The target is a bacterial 3-oxoadipate enol-lactonase 2.

Target sequence: MNAAIEAERFVAAAGQRIRVSIRPGSGTRRVPLVLCNGIGASYEVLDPLVAQLDPESTVIRFDVPGTGGSPASVAPYGFAYLAWVLGRVLTKLDLGVVDVLGLSWGGALAQQFAVQNPRRCRRLVLAATGTGAVMVPGNPRVLAKMLTPRRLRDPAYAASIAGELYGGTARRQGDDVAGLFLQQLHAGSKIGYFHQLLAGAVWTSLPLLPAIRQQTLLVAGTDDPIVPVVNARIMNQLLPHSTVHLHSGGHIDLVTNATELAPVITTFLHDPGVCP

Starting minibinder sequence: RRRRRRLRRLFRRLFDDDDDDDDDDLEELFMELQRRLQMMVEPPLKRFQDALDKNGDDPDGDPDVEKEFENLLSAILKAHIKMIKAFLEALEER

Here is the predicted structure of the unmutated complex.
Amino acid sequence: MNAAIEAERFVAAAGQRIRVSIRPGSGTRRVPLVLCNGIGASYEVLDPLVAQLDPESTVIRFDVPGTGGSPASVAPYGFAYLAWVLGRVLTKLDLGVVDVLGLSWGGALAQQFAVQNPRRCRRLVLAATGTGAVMVPGNPRVLAKMLTPRRLRDPAYAASIAGELYGGTARRQGDDVAGLFLQQLHAGSKIGYFHQLLAGAVWTSLPLLPAIRQQTLLVAGTDDPIVPVVNARIMNQLLPHSTVHLHSGGHIDLVTNATELAPVITTFLHDPGVCP
Amino acid sequence: RRRRRRLRRLFRRLFDDDDDDDDDDLEELFMELQRRLQMMVEPPLKRFQDALDKNGDDPDGDPDVEKEFENLLSAILKAHIKMIKAFLEALEER
């Protein structure tokens, strides 16, 4: 019987103090997986996904400045800066080559990291995400609710809007979604949320995608009201080496239905592949 | 100095959770601009999806898929430029 013990660390990088979680893999054969989270939430909301990911794989999570246990940056930031900070964090953790998964807002960070650190990123998983500020938009009423962090800070509100906001299994699981947000060690700051909105507002991968040469899995839900599935199809047209996995779920089914989706990710990351 | 004050008002409006009249006005403006973006993009989006559905096994290199993809990208870019201009104009008036 071996149980991987997840360890919390704080890493100083580029003037930021970054809260990191490391779940060690049971062996040394798998490339570590870095998870880039959605907007405003601490990395604990990814617990259901991590529980379903291959126990042989080391899994790294982190709170960007202004979320969870990472103090807010004194100034706004962009994804290019955050990708550089992530690279510095990985270096201080003595991690060379990693796989990267980005969920939603974290998909932008994952894309930027992949293009900016091509030798450090082996494979890329992009879930419930698009090309940033310049993409096919989701439902306007839903997008308007994303302008504030209220859902992350108010469990009753989160439960009441979860179905409309996220679609998929969240339509039946409002209290479970609220429960995910209650697992957070720290609610992020309002200024941190603003920094993250601004990072998204000024960033697009449309000109970058052809340069992202890593093998890429796009995971998209047909019931996602925030990021319509066509954005994954657009990204698939622009990425040199990508495949699309469509599912009937919504924006956060990667977490709320991790039992179904984590095996898809594991299969992709463990595929021995053919040289690009 | 005037530009800094406008930026502060924008940031304050974006982060104010209260449901006063100013916040309602900004939310309604945001929803209207997003609706217009959707309307501008929807016709070329539909054509691109139809082209993909017709060529589902191997869409790469198909002239119809390539044509409709280029039309869609152009529409997305043009719509966002118009949305940004309209949003900035509305902020100047408020």

All structures and binding outcomes here are computed predictions, not measurements.

## Design 1: position 48

What does Phe48→Asp, in the binder's second helix, do to predicted binding?

Result: The design is predicted to bind more weakly than its parent, the starting sequence. Phe48 rests against target Val230, whereas the aspartate version cannot be placed reliably on the target. A short, charged side chain is probably a poor partner for nonpolar valine.

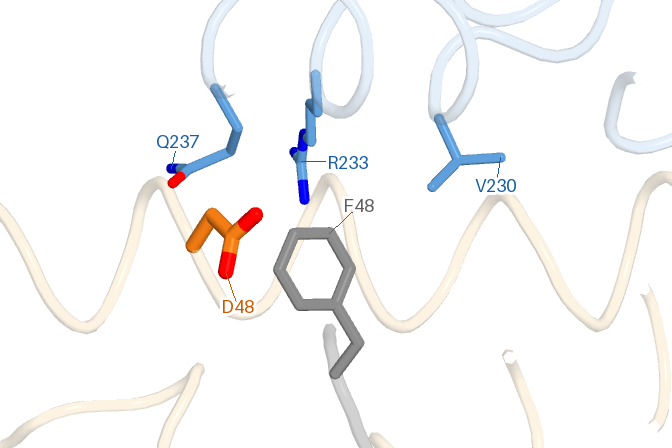
Phe48→Asp overlaid on the parent's pose near target Val230, Arg233 and Gln237, with the old side chain gray, the new one orange and target residues blue. Each close-up shows one of several predicted models, with close polar atoms joined by dashes; the description keeps to bonds found in a majority of the models.

## Design 2: positions 14, 69 and 76

How does the binder fare with Leu14→Val + Phe69→Val + Ile76→Trp?

Result: It is inferior by the score. In the parent's third helix, Phe69 lies against target Ile234, Gln237 and Leu238, and Ile76 against target Val134, Met135 and Val136; Leu14, in the first helix, has no consistent partner. The variant has no dependable binding position. Valine may leave a gap and tryptophan may crowd its site, but their effects are not separated here.

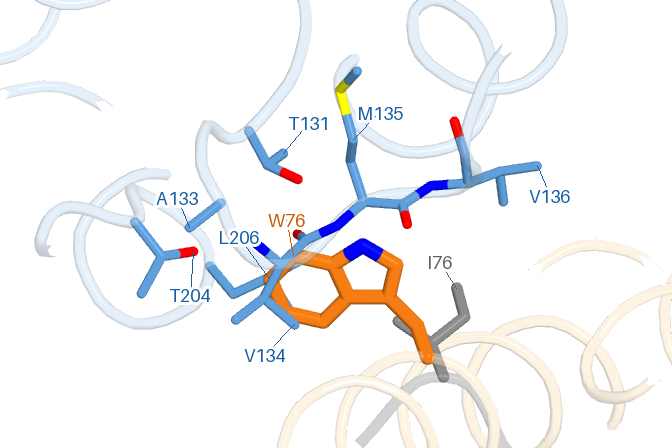
Ile76→Trp overlaid on the parent's pose, beside target Val134, Met135 and Val136.

## Design 3: positions 35, 37 and 52

What follows from Arg35→Gln + Leu37→Phe + Leu52→Met in the binder's second helix?

Result: Weaker binding is predicted. The parent's Arg35 grazes target Pro140, while its Leu37 and Leu52 meet target Pro137 and Arg233, respectively. The variant's placement is uncertain, so its contacts cannot show which replacement is responsible.

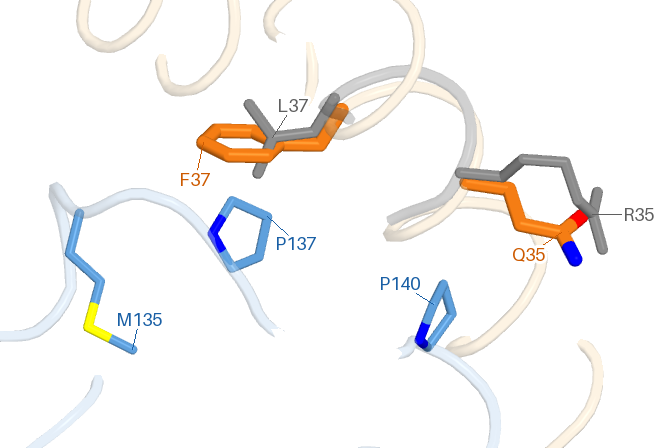
Leu37→Phe + Arg35→Gln with target Met135, Pro137 and Pro140.

## Design 4: positions 11, 15 and 80

Does Phe11→Val + Phe15→Lys + His80→Met help or hinder the binder?

Result: This design is predicted to bind more weakly. In the parent's first helix, Phe15 touches target Phe194 and Phe11 has no stable contact. Binder His80, in the third helix, meets target Val134 and hydrogen-bonds to the backbone of target Ala133. No convincing complex emerges after the replacements, perhaps because lysine removes an aromatic pairing and methionine cannot reproduce histidine's hydrogen bond.

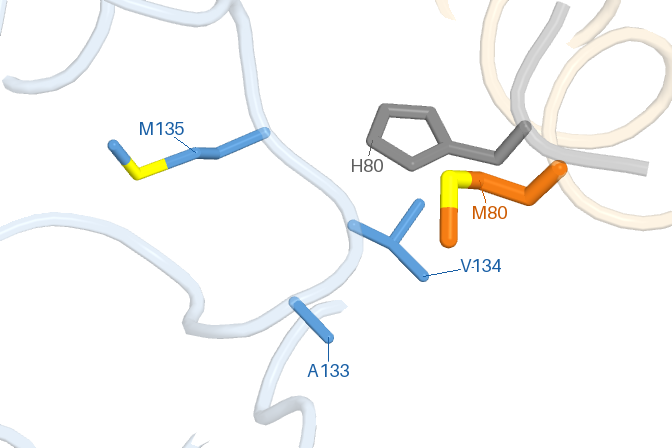
His80→Met with target Ala133, Val134 and Met135.

## Design 5: position 69

What happens when the binder carries Phe69→Val alone?

Result: By the score, it is inferior to the parent. The ring spans target Ile234, Gln237 and Leu238, and without it the binder has no reliable placement. Valine is also hydrophobic, but is probably too short to cover this patch, and it suits a helix less well.

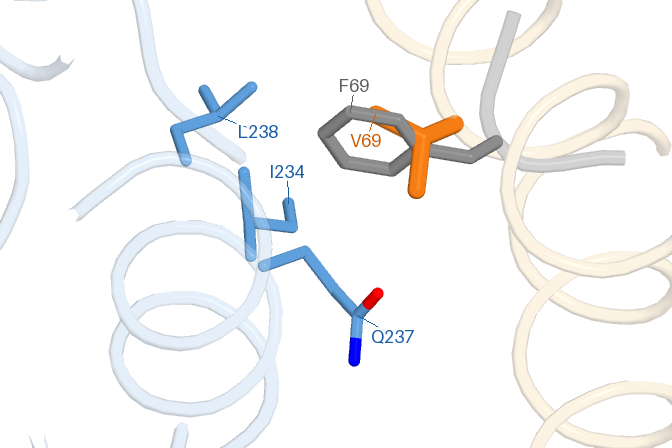
Phe69→Val with target Ile234, Gln237 and Leu238.

## Design 6: positions 52, 76 and 77

How does the binder respond to Leu52→Phe + Ile76→Pro + Leu77→Ala?

Result: It is predicted to bind more weakly. In the parent, Leu52 meets target Arg233, Ile76 covers target Val134 through Val136, and Leu77 brushes target Val134 and Leu206. The new contacts are uncertain. Proline, which lacks a backbone amide hydrogen, may disrupt the third helix, although the other replacements could contribute.

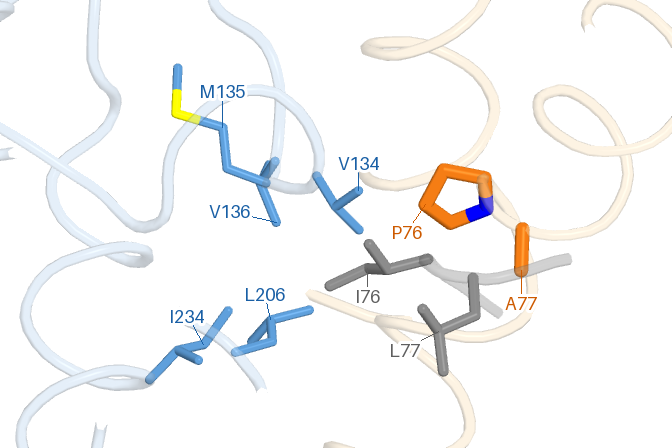
Ile76→Pro + Leu77→Ala overlaid on the parent's pose, near target Val134, Met135, Val136 and Leu206.

## Design 7: position 30

What is the effect of Phe30→His in the binder's second helix?

Result: The design is inferior by the score. Phe30 sits against target Leu143, Ala144 and Leu147, and the histidine variant finds no well-defined position. Histidine keeps a ring, but its polarity likely suits this nonpolar helical surface poorly.

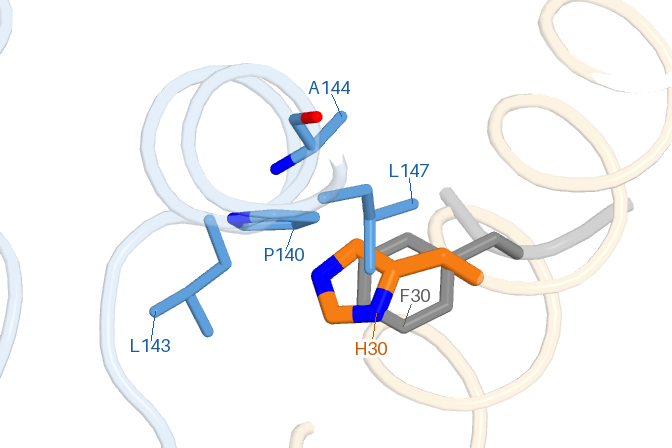
Phe30→His with target Pro140, Leu143, Ala144 and Leu147.

## Design 8: position 60

What does Asp60→Lys, in a binder loop, do to predicted binding?

Result: The design is predicted to bind far more tightly and becomes the parent. Asp60 only skims target Gln237, whereas Lys60 hydrogen-bonds to the backbone of target Asn236 and Leu239, where a helix gives way to a loop. Lysine's long, positive side chain can donate hydrogen bonds to carbonyl oxygens that aspartate would tend to repel, which probably explains the gain.

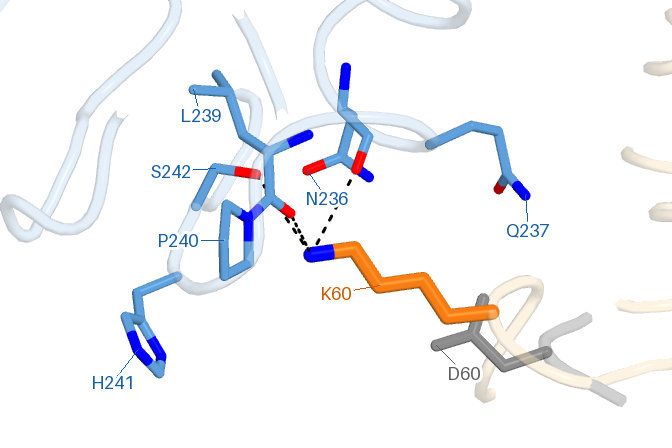
Asp60→Lys with target Asn236, Gln237, Leu239 and Pro240.

## Design 9: position 30

How does a binder with Phe30→Gln compare with the new parent?

Result: It is far inferior by the score. Gln30 still reaches target Leu143, Ala144 and Leu147, and binder Leu26 gains contact with that last residue. However, binder Phe11 and Phe15 lose target Phe194, and binder Asp17 loses target Lys190. A polar amide seems a poor substitute for the ring, even with the same neighbors.

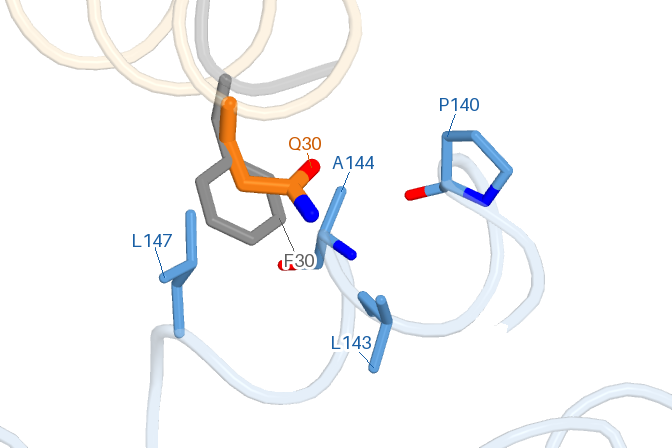
Phe30→Gln with target Pro140, Leu143, Ala144 and Leu147.

## Design 10: positions 14, 30 and 59

Where does Leu14→Ile + Phe30→Leu + Pro59→Ser leave the binder?

Result: Predicted binding is weaker. Leu30 keeps target Ala144 and Leu147 but misses Leu143. Binder position 14 stays marginal, while Ser59 turns a faint loop contact with target Gln237 into a hydrogen bond. Elsewhere, salt bridges form, but binder Met31, Gln38 and His80 lose contacts. Leucine may cover the patch less fully than phenylalanine, though its effect is not isolated.

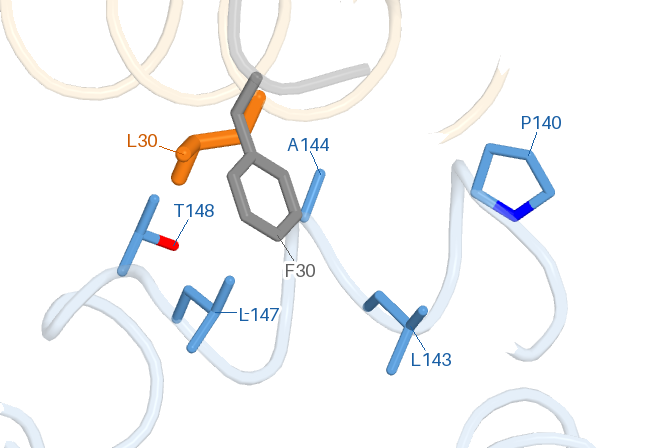
Phe30→Leu with target Leu143, Ala144, Leu147 and Thr148.

## Design 11: position 49

What comes of Gln49→Ile in the binder's second helix?

Result: The variant is inferior by the score. Both side chains touch target Val230, so the contacts do not explain the decline.

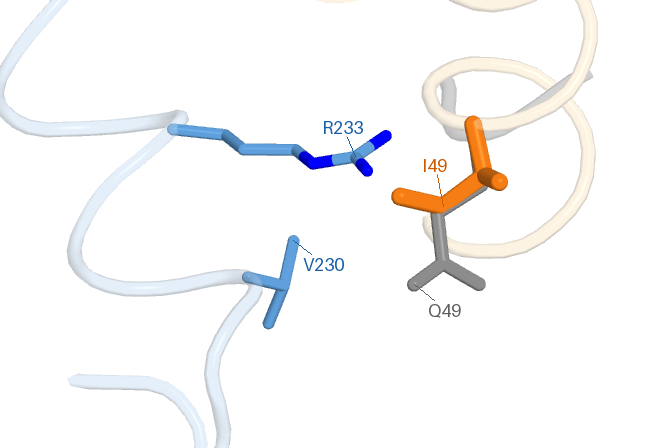
Gln49→Ile with target Val230 and Arg233.

## Design 12: positions 15, 31 and 60

How does the binder fare with Phe15→Asp + Met31→Leu + Lys60→Met?

Result: It is predicted to bind far more weakly. The parent's Phe15 meets target Phe194, and its Met31 meets target Pro140, Arg141 and Ala144; the variant cannot be positioned with confidence. Methionine cannot donate Lys60's hydrogen bonds to the target backbone, and aspartate puts charge in place of an aromatic ring. Either could matter, as could Leu31.

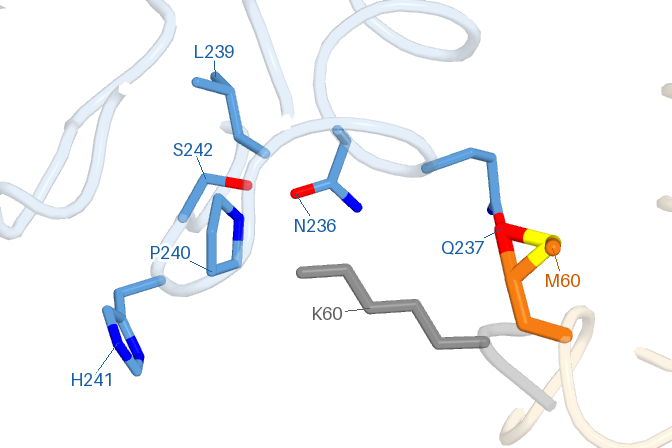
Lys60→Met with target Asn236, Gln237, Leu239 and Pro240.

## Design 13: positions 34, 37 and 77

Does Gln34→Phe + Leu37→Lys + Leu77→Thr help or hinder the binder?

Result: The design is superior by the score and becomes the parent. Phe34 keeps glutamine's contacts with target Pro140 and Leu143 and adds Leu147. Lys37 still lies along target Pro137 and adds a hydrogen bond to the backbone of target Ala133. Thr77 remains peripheral.

Binder Asp23 and Glu27 also gain salt bridges to target Arg153 and Lys145, respectively, while binder Phe30, Met31 and Gln38 give up some contact. Broader nonpolar coverage and the new hydrogen bond plausibly help, but no single replacement can be credited.

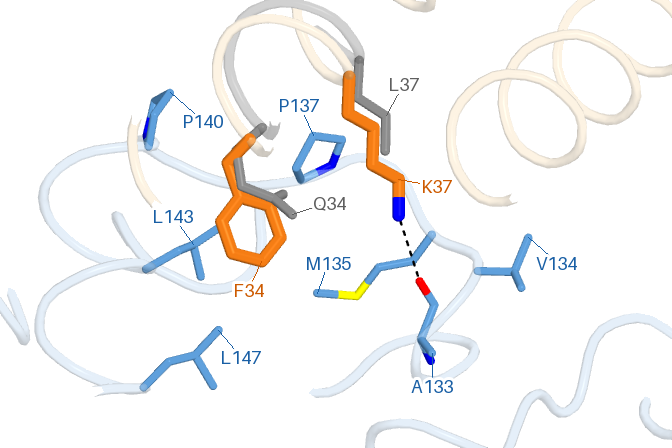
Gln34→Phe + Leu37→Lys with target Ala133, Pro137, Pro140, Leu143 and Leu147.

## Design 14: positions 65, 66 and 69

What follows from Val65→Thr + Glu66→Lys + Phe69→Leu in the binder's third helix?

Result: Predicted binding is about the same, and the parent stays. Thr65, like valine, only grazes target Gln237, and Lys66 loses glutamate's hydrogen bond to it. Leu69 retains target Ile234, Gln237 and Leu238, while binder Phe48 and Gln49 gain contacts. Leucine apparently has the reach that valine lacks at position 69, although gains and losses may be cancelling.

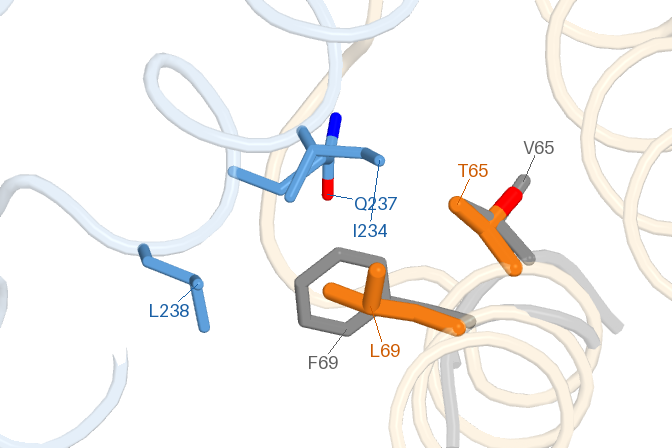
Phe69→Leu + Val65→Thr with target Ile234, Gln237 and Leu238.

## Design 15: position 48

What is the effect of Phe48→Tyr on the binder?

Result: The design is roughly level by the score and is not carried forward. Tyr48 keeps target Val230 and adds a hydrogen bond to target Gln237, but losses elsewhere include the salt bridge from binder Asp23 to target Arg153. The retained ring probably explains why tyrosine is tolerated and aspartate is not.

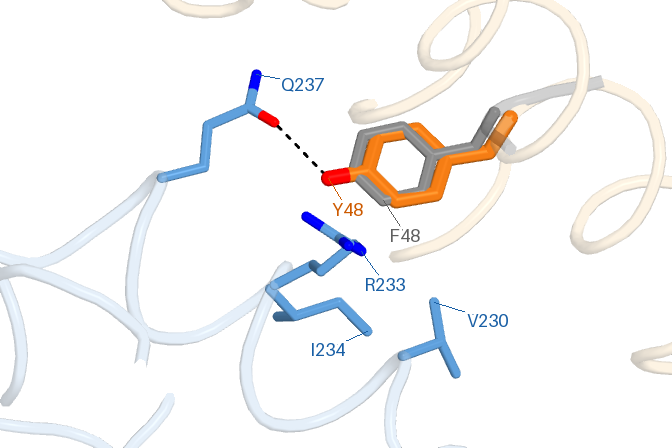
Phe48→Tyr with target Val230, Arg233, Ile234 and Gln237.

## What the predictions favor

Design 13 is the best overall and is predicted to bind far more tightly than the start. It carries Gln34→Phe + Leu37→Lys + Asp60→Lys + Leu77→Thr.

Final sequence: RRRRRRLRRLFRRLFDDDDDDDDDDLEELFMELFRRKQMMVEPPLKRFQDALDKNGDDPKGDPDVEKEFENLLSAITKAHIKMIKAFLEALEER

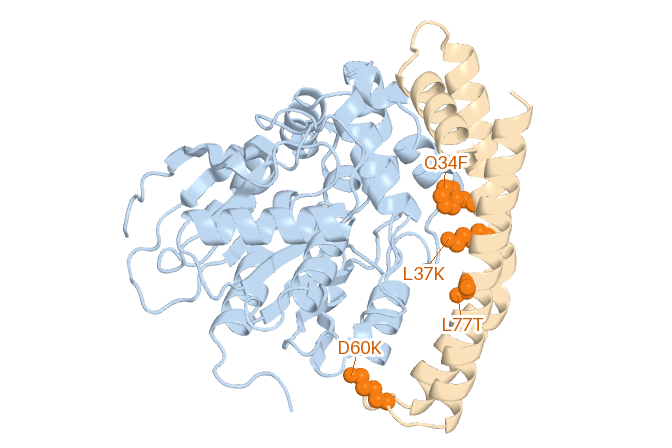
The final complex, with the target pale blue, the binder pale orange and side chains that differ from the start as orange spheres.

The predictions favor large nonpolar side chains over the target's hydrophobic patches. Binder Phe30 and Phe34 cover the target helix from Pro140 to Leu147, and binder Phe11 and Phe15 meet target Phe194. An aromatic ring at binder position 48 suits target Val230, phenylalanine or possibly leucine at 69 suits target Ile234 and Leu238, and binder Ile76 fits the target loop from Val134 to Val136.

Around these patches, the predictions favor hydrogen bonds to the target backbone. The clearest case is binder Lys60, while Lys37 and His80 are supported only by combined replacements. Acidic binder residues 17, 20, 23 and 27 pair with target Lys190, Arg153 and Lys145, though none is tested directly.

The results argue against polar residues at binder position 30, aspartate at 48, isoleucine at 49 and valine at 69. With less certainty, they also discourage charge at 15, proline or tryptophan at 76, and methionine at 60 or 80.